Tuning a helical minibinder against an Enterobacter PEGA domain-containing protein

A protein surface that mixes greasy and charged side chains poses an awkward problem: a binder must cover the nonpolar patches without burying unpaired charges or bringing like charges together. The site studied here, on a PEGA domain-containing protein from an unclassified Enterobacter, was such a surface, largely helical, with tyrosines and methionine set among acidic, basic and amide groups. All complexes were computer models, so every binding outcome was a prediction rather than a measurement.

The target sequence, possibly one domain of the protein: MKKLSYNPPSINNNMNRLRQNLMHRLIKLTCAVNIMLITGCASSGYLVQYDSTPQSAMVICNGTQQGYTPLNLYYPKTVIDGSGDLYTQACQAVWASGASENYSQHIDTTRFPDGIKITAQRPDTDGYATDASADYQKKMNDEQIRQQNLQNFNQSMRAMQPKQTYCNQIGTQVFCNTY

The starting binder, 70 residues long: SEEALRELEEMRQRVQAMQQREKQEVIQAISDPSVSHEAVDEAKDHAVAMVSIFDQMLLAIENLEEELRA

Predicted starting complex, target first:
Amino acid sequence: MKKLSYNPPSINNNMNRLRQNLMHRLIKLTCAVNIMLITGCASSGYLVQYDSTPQSAMVICNGTQQGYTPLNLYYPKTVIDGSGDLYTQACQAVWASGASENYSQHIDTTRFPDGIKITAQRPDTDGYATDASADYQKKMNDEQIRQQNLQNFNQSMRAMQPKQTYCNQIGTQVFCNTY
Amino acid sequence: SEEALRELEEMRQRVQAMQQREKQEVIQAISDPSVSHEAVDEAKDHAVAMVSIFDQMLLAIENLEEELRA
């Protein structure tokens, strides 16, 4: 029986933009922490997150593989013109089936001053099941790795816990057990 | 006790069965042309969350079995 008790929050245009802003604020906070150590981190570049539906598509820019979606790329702010327009390199999403979709290259950075997420929608061509399965396997594998890392961390924490040793004296002998 | 360990093993098997059912429902949804791609995406996210919960339950069962055997 499929369990529907946990409906993820409806992901619509307004909620997607809010989530984008939260991710970009976290990136800015990381840069701000580095400013406490080294001045100048805050101007490292303009964030473009390349995403896709299904996820786990290879982002290829000017023929060079950049990585799987969702992928963060940073553009130097010096390439943003005086009107706030950014023209990115030519990128496409390529799914495991060979399906592909080009990303728009024009970004109005005045509307999204902290960065933007652009999402390539897979074209309606053969191979959807292959590409959706690759996304699912990646998500499941990542979750399994996260669970293994948590288990390893918990075992390390248990090993660092102070052991409780209880000692009893019976006659001239002392018997201790560590639990 | 031996009875407690037997009950934990039964619970482990039920949790594993529920986990496998969640995975299979996503695979079936991916292959079903009547299911929208948005619904497939929601099903994938739901299944990842449910499998994560079931993995935590399996870990808790393992820890309890370890304590009972010690």

Each trial mutated the reference, meaning the best design so far, and was compared with it. Mutations always refer to the binder.

Trial 1. Asp55→Asn changed a residue on the binder's second helix that rested against target Gln147. Predicted binding improved, and the variant became the reference. Asn55 kept that contact and added a hydrogen bond to target Glu143 as the binder shifted. The likely reason was that an amide can donate a hydrogen bond to a carboxylate, which aspartate would repel.

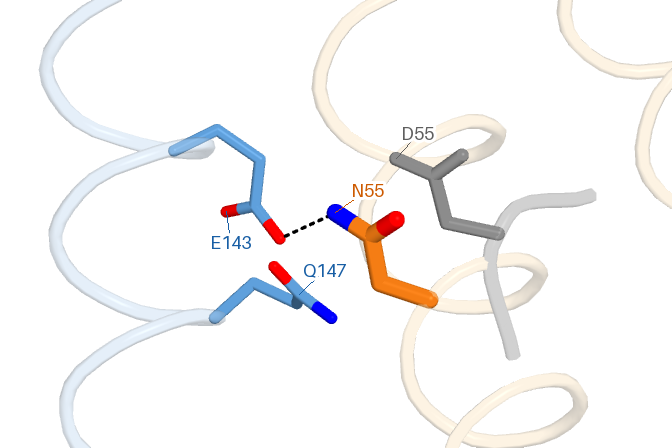
Asp55→Asn beside target Glu143 and Gln147, with the old side chain gray, the new one orange and target residues blue. Here and below, any dashes link polar atoms that lie close in one sampled model; only those that persist from model to model count as bonds in the text.

Trial 2. Ser52→Ala removed a second-helix hydroxyl that hydrogen-bonded to target Arg146. Predicted binding was essentially unchanged, and the reference stood. Ala52 only grazed target Glu143 and Arg146, suggesting that the serine's bond had been worth little, as is common where water competes for the same partners.

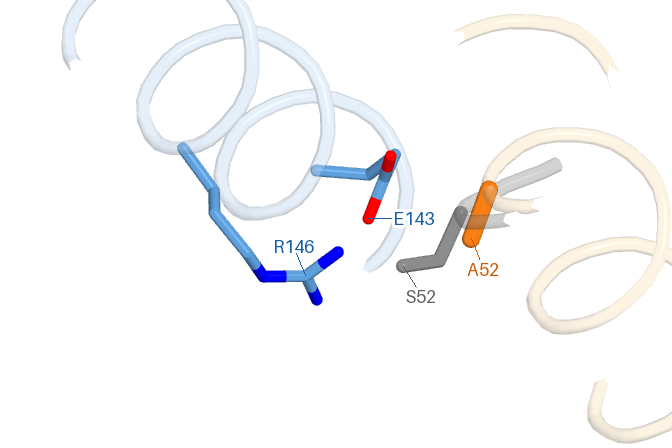
Ser52→Ala with target Glu143 and Arg146.

Trial 3. Lys44→Ile + Ser52→Lys altered two second-helix positions. Lys44 had lain against target Asp135 and Tyr136, forming a salt bridge with the former, while Ser52 bonded to target Arg146. The pair came out ahead in the prediction and was carried forward. Ile44 packed against target Ala132 and Tyr136, Lys52 met target Glu143, and binder His37 and Asp41 gained hydrogen bonds to target Tyr128. A branched hydrocarbon plausibly suited the alanine and aromatic ring, although neither mutation was tested alone.

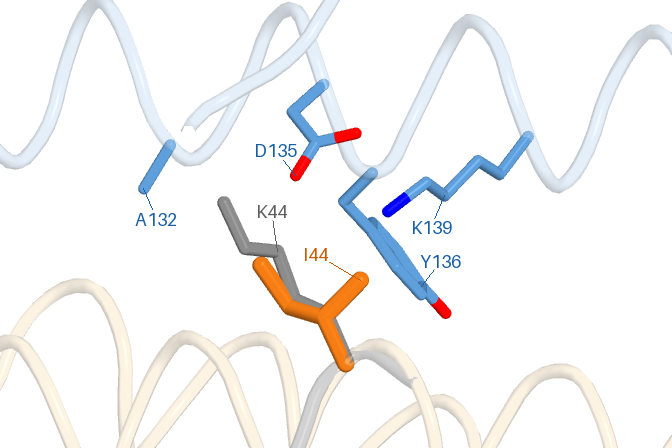
Lys44→Ile among target Ala132, Asp135, Tyr136 and Lys139, with the old binder overlaid on the new pose.

Trial 4. Asp41→Tyr + Lys52→Leu replaced two charged residues. Asp41, on the second helix, had touched target Thr53 and hydrogen-bonded to Tyr128 near the like charge of Asp135; Lys52 had leaned on target Glu143. The variant ranked lower and was dropped. Tyr41 contacted target Thr53, Pro54 and Tyr128, and Leu52 stayed against Glu143, but the hydrogen bonds from binder positions 37 and 41 to Tyr128 disappeared. Their loss may have outweighed the added packing and the relief of charge repulsion.

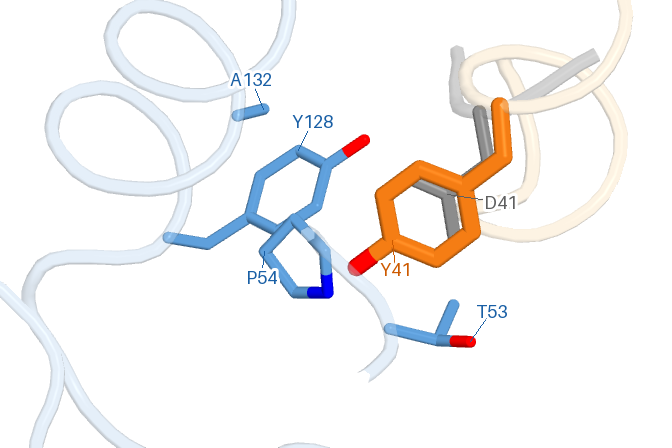
Asp41→Tyr with target Thr53, Pro54, Tyr128 and Ala132.

Trial 5. Val35→Gln + His37→Glu combined a loop residue lacking steady target contact with a second-helix histidine that met target Tyr128 through packing and a backbone hydrogen bond. Predicted binding was reduced, so neither was kept. Gln35 remained free of the target, while Glu37 preserved both contacts but sat close to target Asp124. Repulsion between those carboxylates was a reasonable explanation, though an effect on the loop could not be excluded.

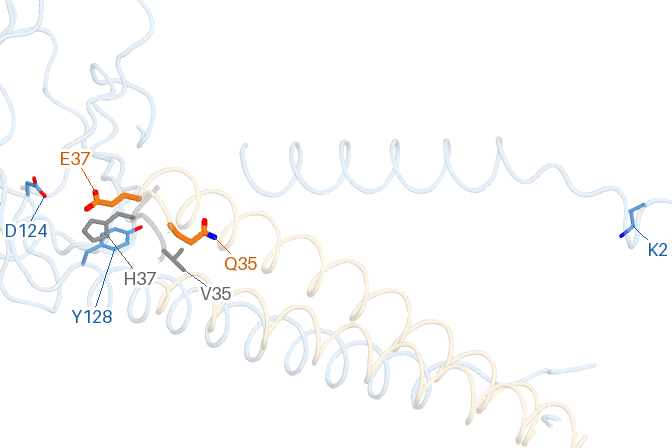
Val35→Gln + His37→Glu with target Lys2, Asp124 and Tyr128.

Trial 6. Ala47→Val + Lys52→Ala enlarged a second-helix residue that scarcely reached target Met140 and shortened the one lying against target Glu143. The modelled interface improved, making this the new reference. Val47 packed against Met140, Ala52 made only glancing contacts, and in the shifted pose binder Glu66 formed a salt bridge with target Arg158. Better nonpolar contact with the methionine probably helped, but its share could not be separated from the removal of the lysine.

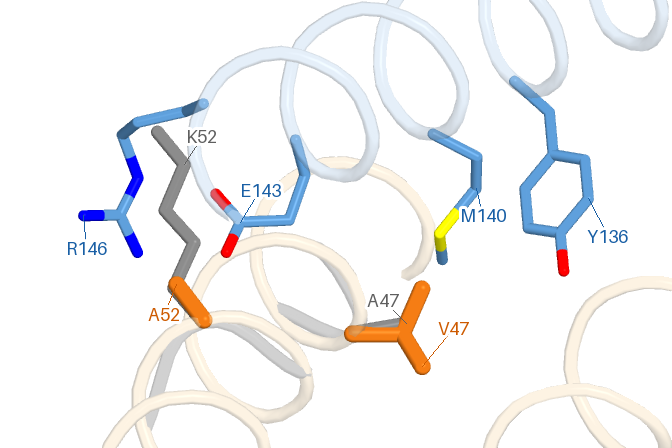
Ala47→Val + Lys52→Ala near target Tyr136, Met140, Glu143 and Arg146, with the old binder overlaid on the new pose.

Trial 7. Glu3→Met + Val47→Trp changed a first-helix residue with no lasting target contact and the valine against target Met140. The combination was computed to be unfavorable and was discarded. Met3 found no partner, and Trp47 contacted target Tyr136 instead of Met140, while binder Asn55 lost its bond to target Glu143. The indole may have been too bulky for the space that valine filled.

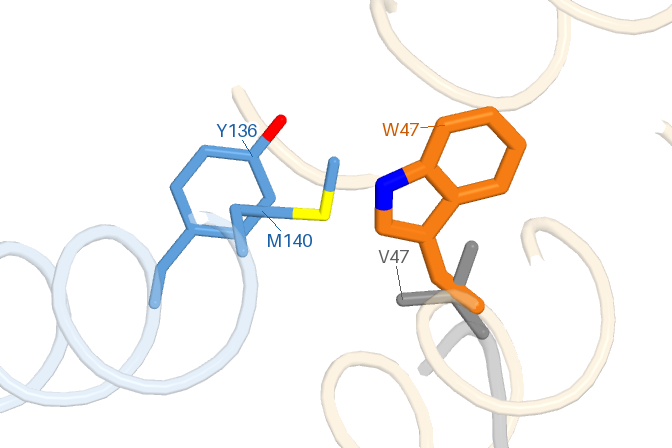
Val47→Trp with target Tyr136 and Met140.

Trial 8. His37→Trp + Ala70→Val replaced the histidine on target Tyr128 and the binder's terminal residue, which had no steady partner. Predicted binding stayed about level, and the reference was retained. Trp37 lost the backbone hydrogen bond but lay against both Tyr128 and target Ala129; Val70 remained unengaged. The broader ring perhaps compensated for contacts lost here and elsewhere.

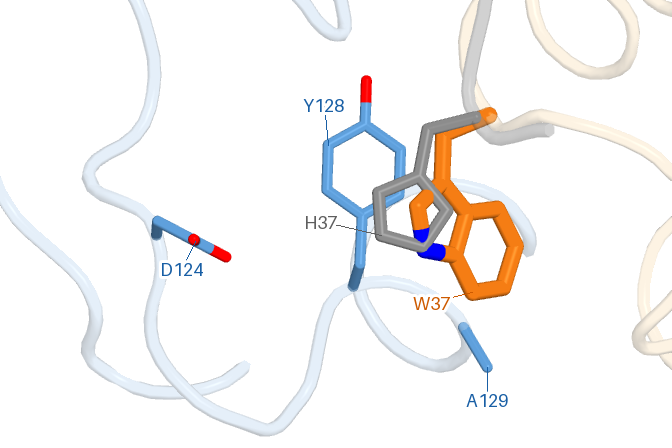
His37→Trp with target Asp124, Tyr128 and Ala129.

Trial 9. His37→Leu + Ala60→Glu again varied the neighbor of target Tyr128, along with a second-helix alanine that brushed target Arg25. The variant came out far behind in the prediction and was dropped. Leu37 kept both the packing and the backbone hydrogen bond, and Glu60 formed no steady contact, even with the arginine. In the shifted pose, binder Lys23 and Val47 left target Met140 while binder Val48 reached it. These contacts did not readily explain so large a decline.

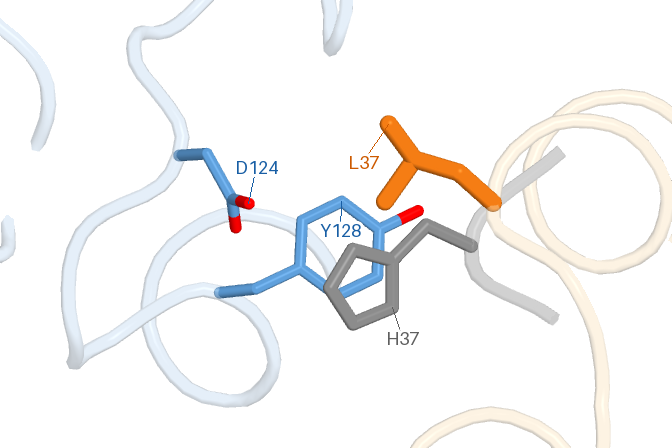
His37→Leu with target Asp124 and Tyr128.

Trial 10. His37→Phe + Glu62→Lys exchanged the ring beside target Tyr128 and reversed a second-helix charge that lightly touched target Gln151. The modelled interface deteriorated, leaving the reference in place. Phe37 contacted Tyr128 without the backbone hydrogen bond, and Lys62 had no steady partner. Binder Asp41 lost its packing against target Thr53 and Tyr128, as did binder Val47 against target Met140, so poorer overall seating was a possible cause.

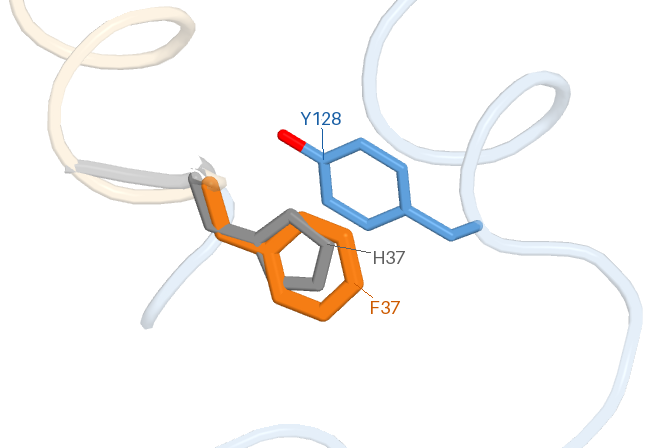
His37→Phe beside target Tyr128, with the old binder overlaid on the new pose.

Trial 11. His37→Tyr + Asp41→Val replaced both residues that hydrogen-bonded to target Tyr128; Asp41 had also touched target Thr53. This design ranked lower and was not kept. Tyr37 bonded to the Thr53 backbone and rested on target Pro54 and Tyr128, whereas Val41 touched only Thr53. As in trial 4, losing the aspartate's hydrogen bond may have been costly, although both trials included another mutation.

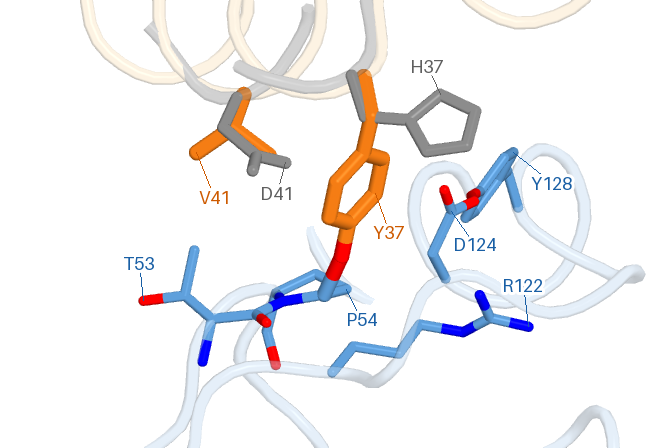
His37→Tyr + Asp41→Val with target Thr53, Pro54, Arg122, Asp124 and Tyr128.

Trial 12. Ala4→Lys + Leu59→Phe altered a first-helix position without steady target contact and a second-helix leucine that just reached target Asn154. The pair was computed to be roughly neutral and was not adopted. Lys4 stayed unengaged, while Phe59 lay against target Gln151 and Asn154. Covering polar amides with a nonpolar ring probably offered little net gain.

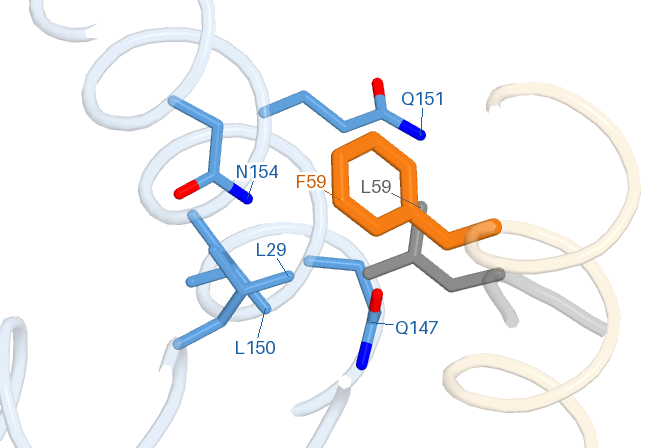
Leu59→Phe with target Leu29, Gln147, Leu150, Gln151 and Asn154.

Trial 13. Lys23→Tyr + Ala70→His changed a first-helix lysine lying against target Met140 and the unpartnered terminal alanine. Predicted binding was reduced, and the reference held. Tyr23 still contacted Met140, and His70 found no steady partner. The local contacts gave no clear reason, though the binder shifted, losing the packing of its Asp41 against target Tyr128 and the contacts of its Glu66 with target Arg158.

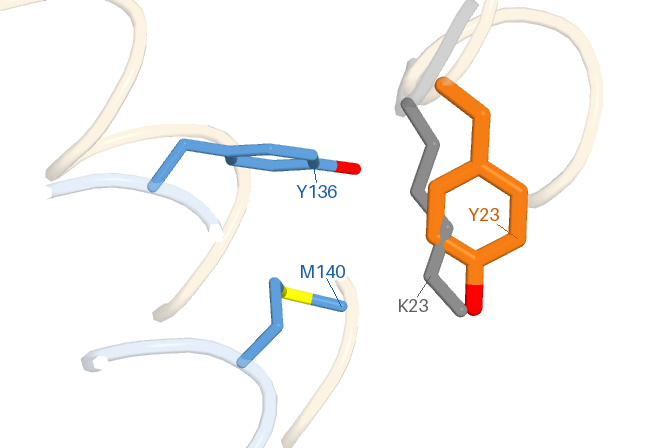
Lys23→Tyr with target Tyr136 and Met140.

Trial 14. Glu62→Leu + Glu66→Arg removed two second-helix acids, the first skimming target Gln151 and the second salt-bridged to target Arg158. The variant ranked about level with the reference, which was kept. Leu62 made no steady contact, and Arg66 placed a positive charge near Arg158. Tolerance of this reversal suggested that the salt bridge contributed little, perhaps because water screened the charges.

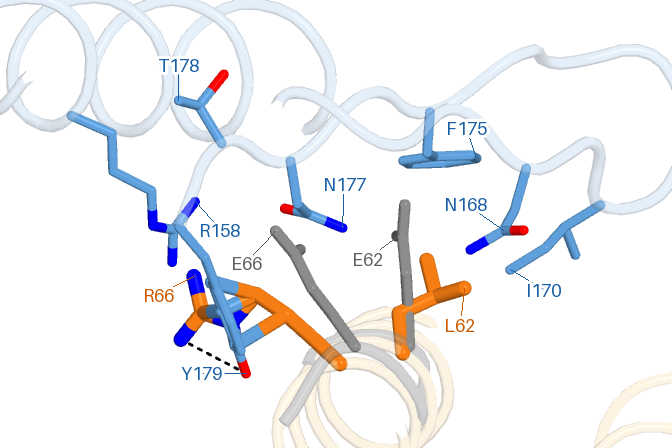
Glu62→Leu + Glu66→Arg with target residues including Arg158, Asn168 and Phe175, and the old binder overlaid on the new pose.

Trial 15. Asn63→Asp put a charge on a second-helix residue that hydrogen-bonded to target Arg158. Predicted binding was effectively unchanged, so Asn63 stayed. Asp63 formed a salt bridge with the arginine, an attraction possibly offset by the greater cost of stripping water from a carboxylate.

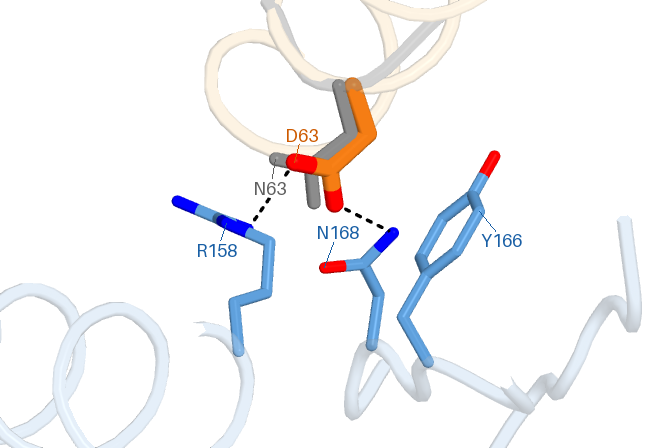
Asn63→Asp near target Arg158, Tyr166 and Asn168, with the old binder overlaid on the new pose.

The best design overall was the reference from trial 6, carrying Lys44→Ile + Ala47→Val + Ser52→Ala + Asp55→Asn. It ranked far higher than the start, and its interface was predicted with confidence.

Its sequence: SEEALRELEEMRQRVQAMQQREKQEVIQAISDPSVSHEAVDEAIDHVVAMVAIFNQMLLAIENLEEELRA

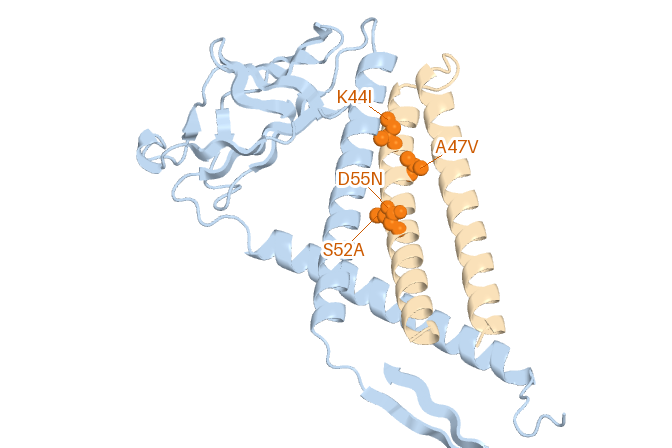
The whole final complex, with the target pale blue, the binder pale orange and side chains that differ from the start as orange spheres.

The predictions favored a binder that covered target Ala132, Tyr136 and Met140 with medium-sized nonpolar side chains: Ile44 and Val47, supported by binder Val26, Ile27, Ile30 and Val51, with Lys23 also against the methionine. Polar contacts flanked this core. On one side, binder Asn55 offered a neutral hydrogen-bond donor to target Glu143, the only gain traced to a single mutation. On the other, binder His37 and Asp41 packed against and hydrogen-bonded to target Tyr128, and only the variant with tryptophan at 37 matched the histidine design. Alanine sufficed at binder position 52.

The predictions disfavored variants with large aromatics at binder positions 23 or 47, an acid at 37 near target Asp124, leucine, phenylalanine or tyrosine at that same position, or a replacement for Asp41, though each was tested alongside another mutation. Extra packing at binder position 59 and altered charge pairing around target Arg158 made little difference to predicted binding.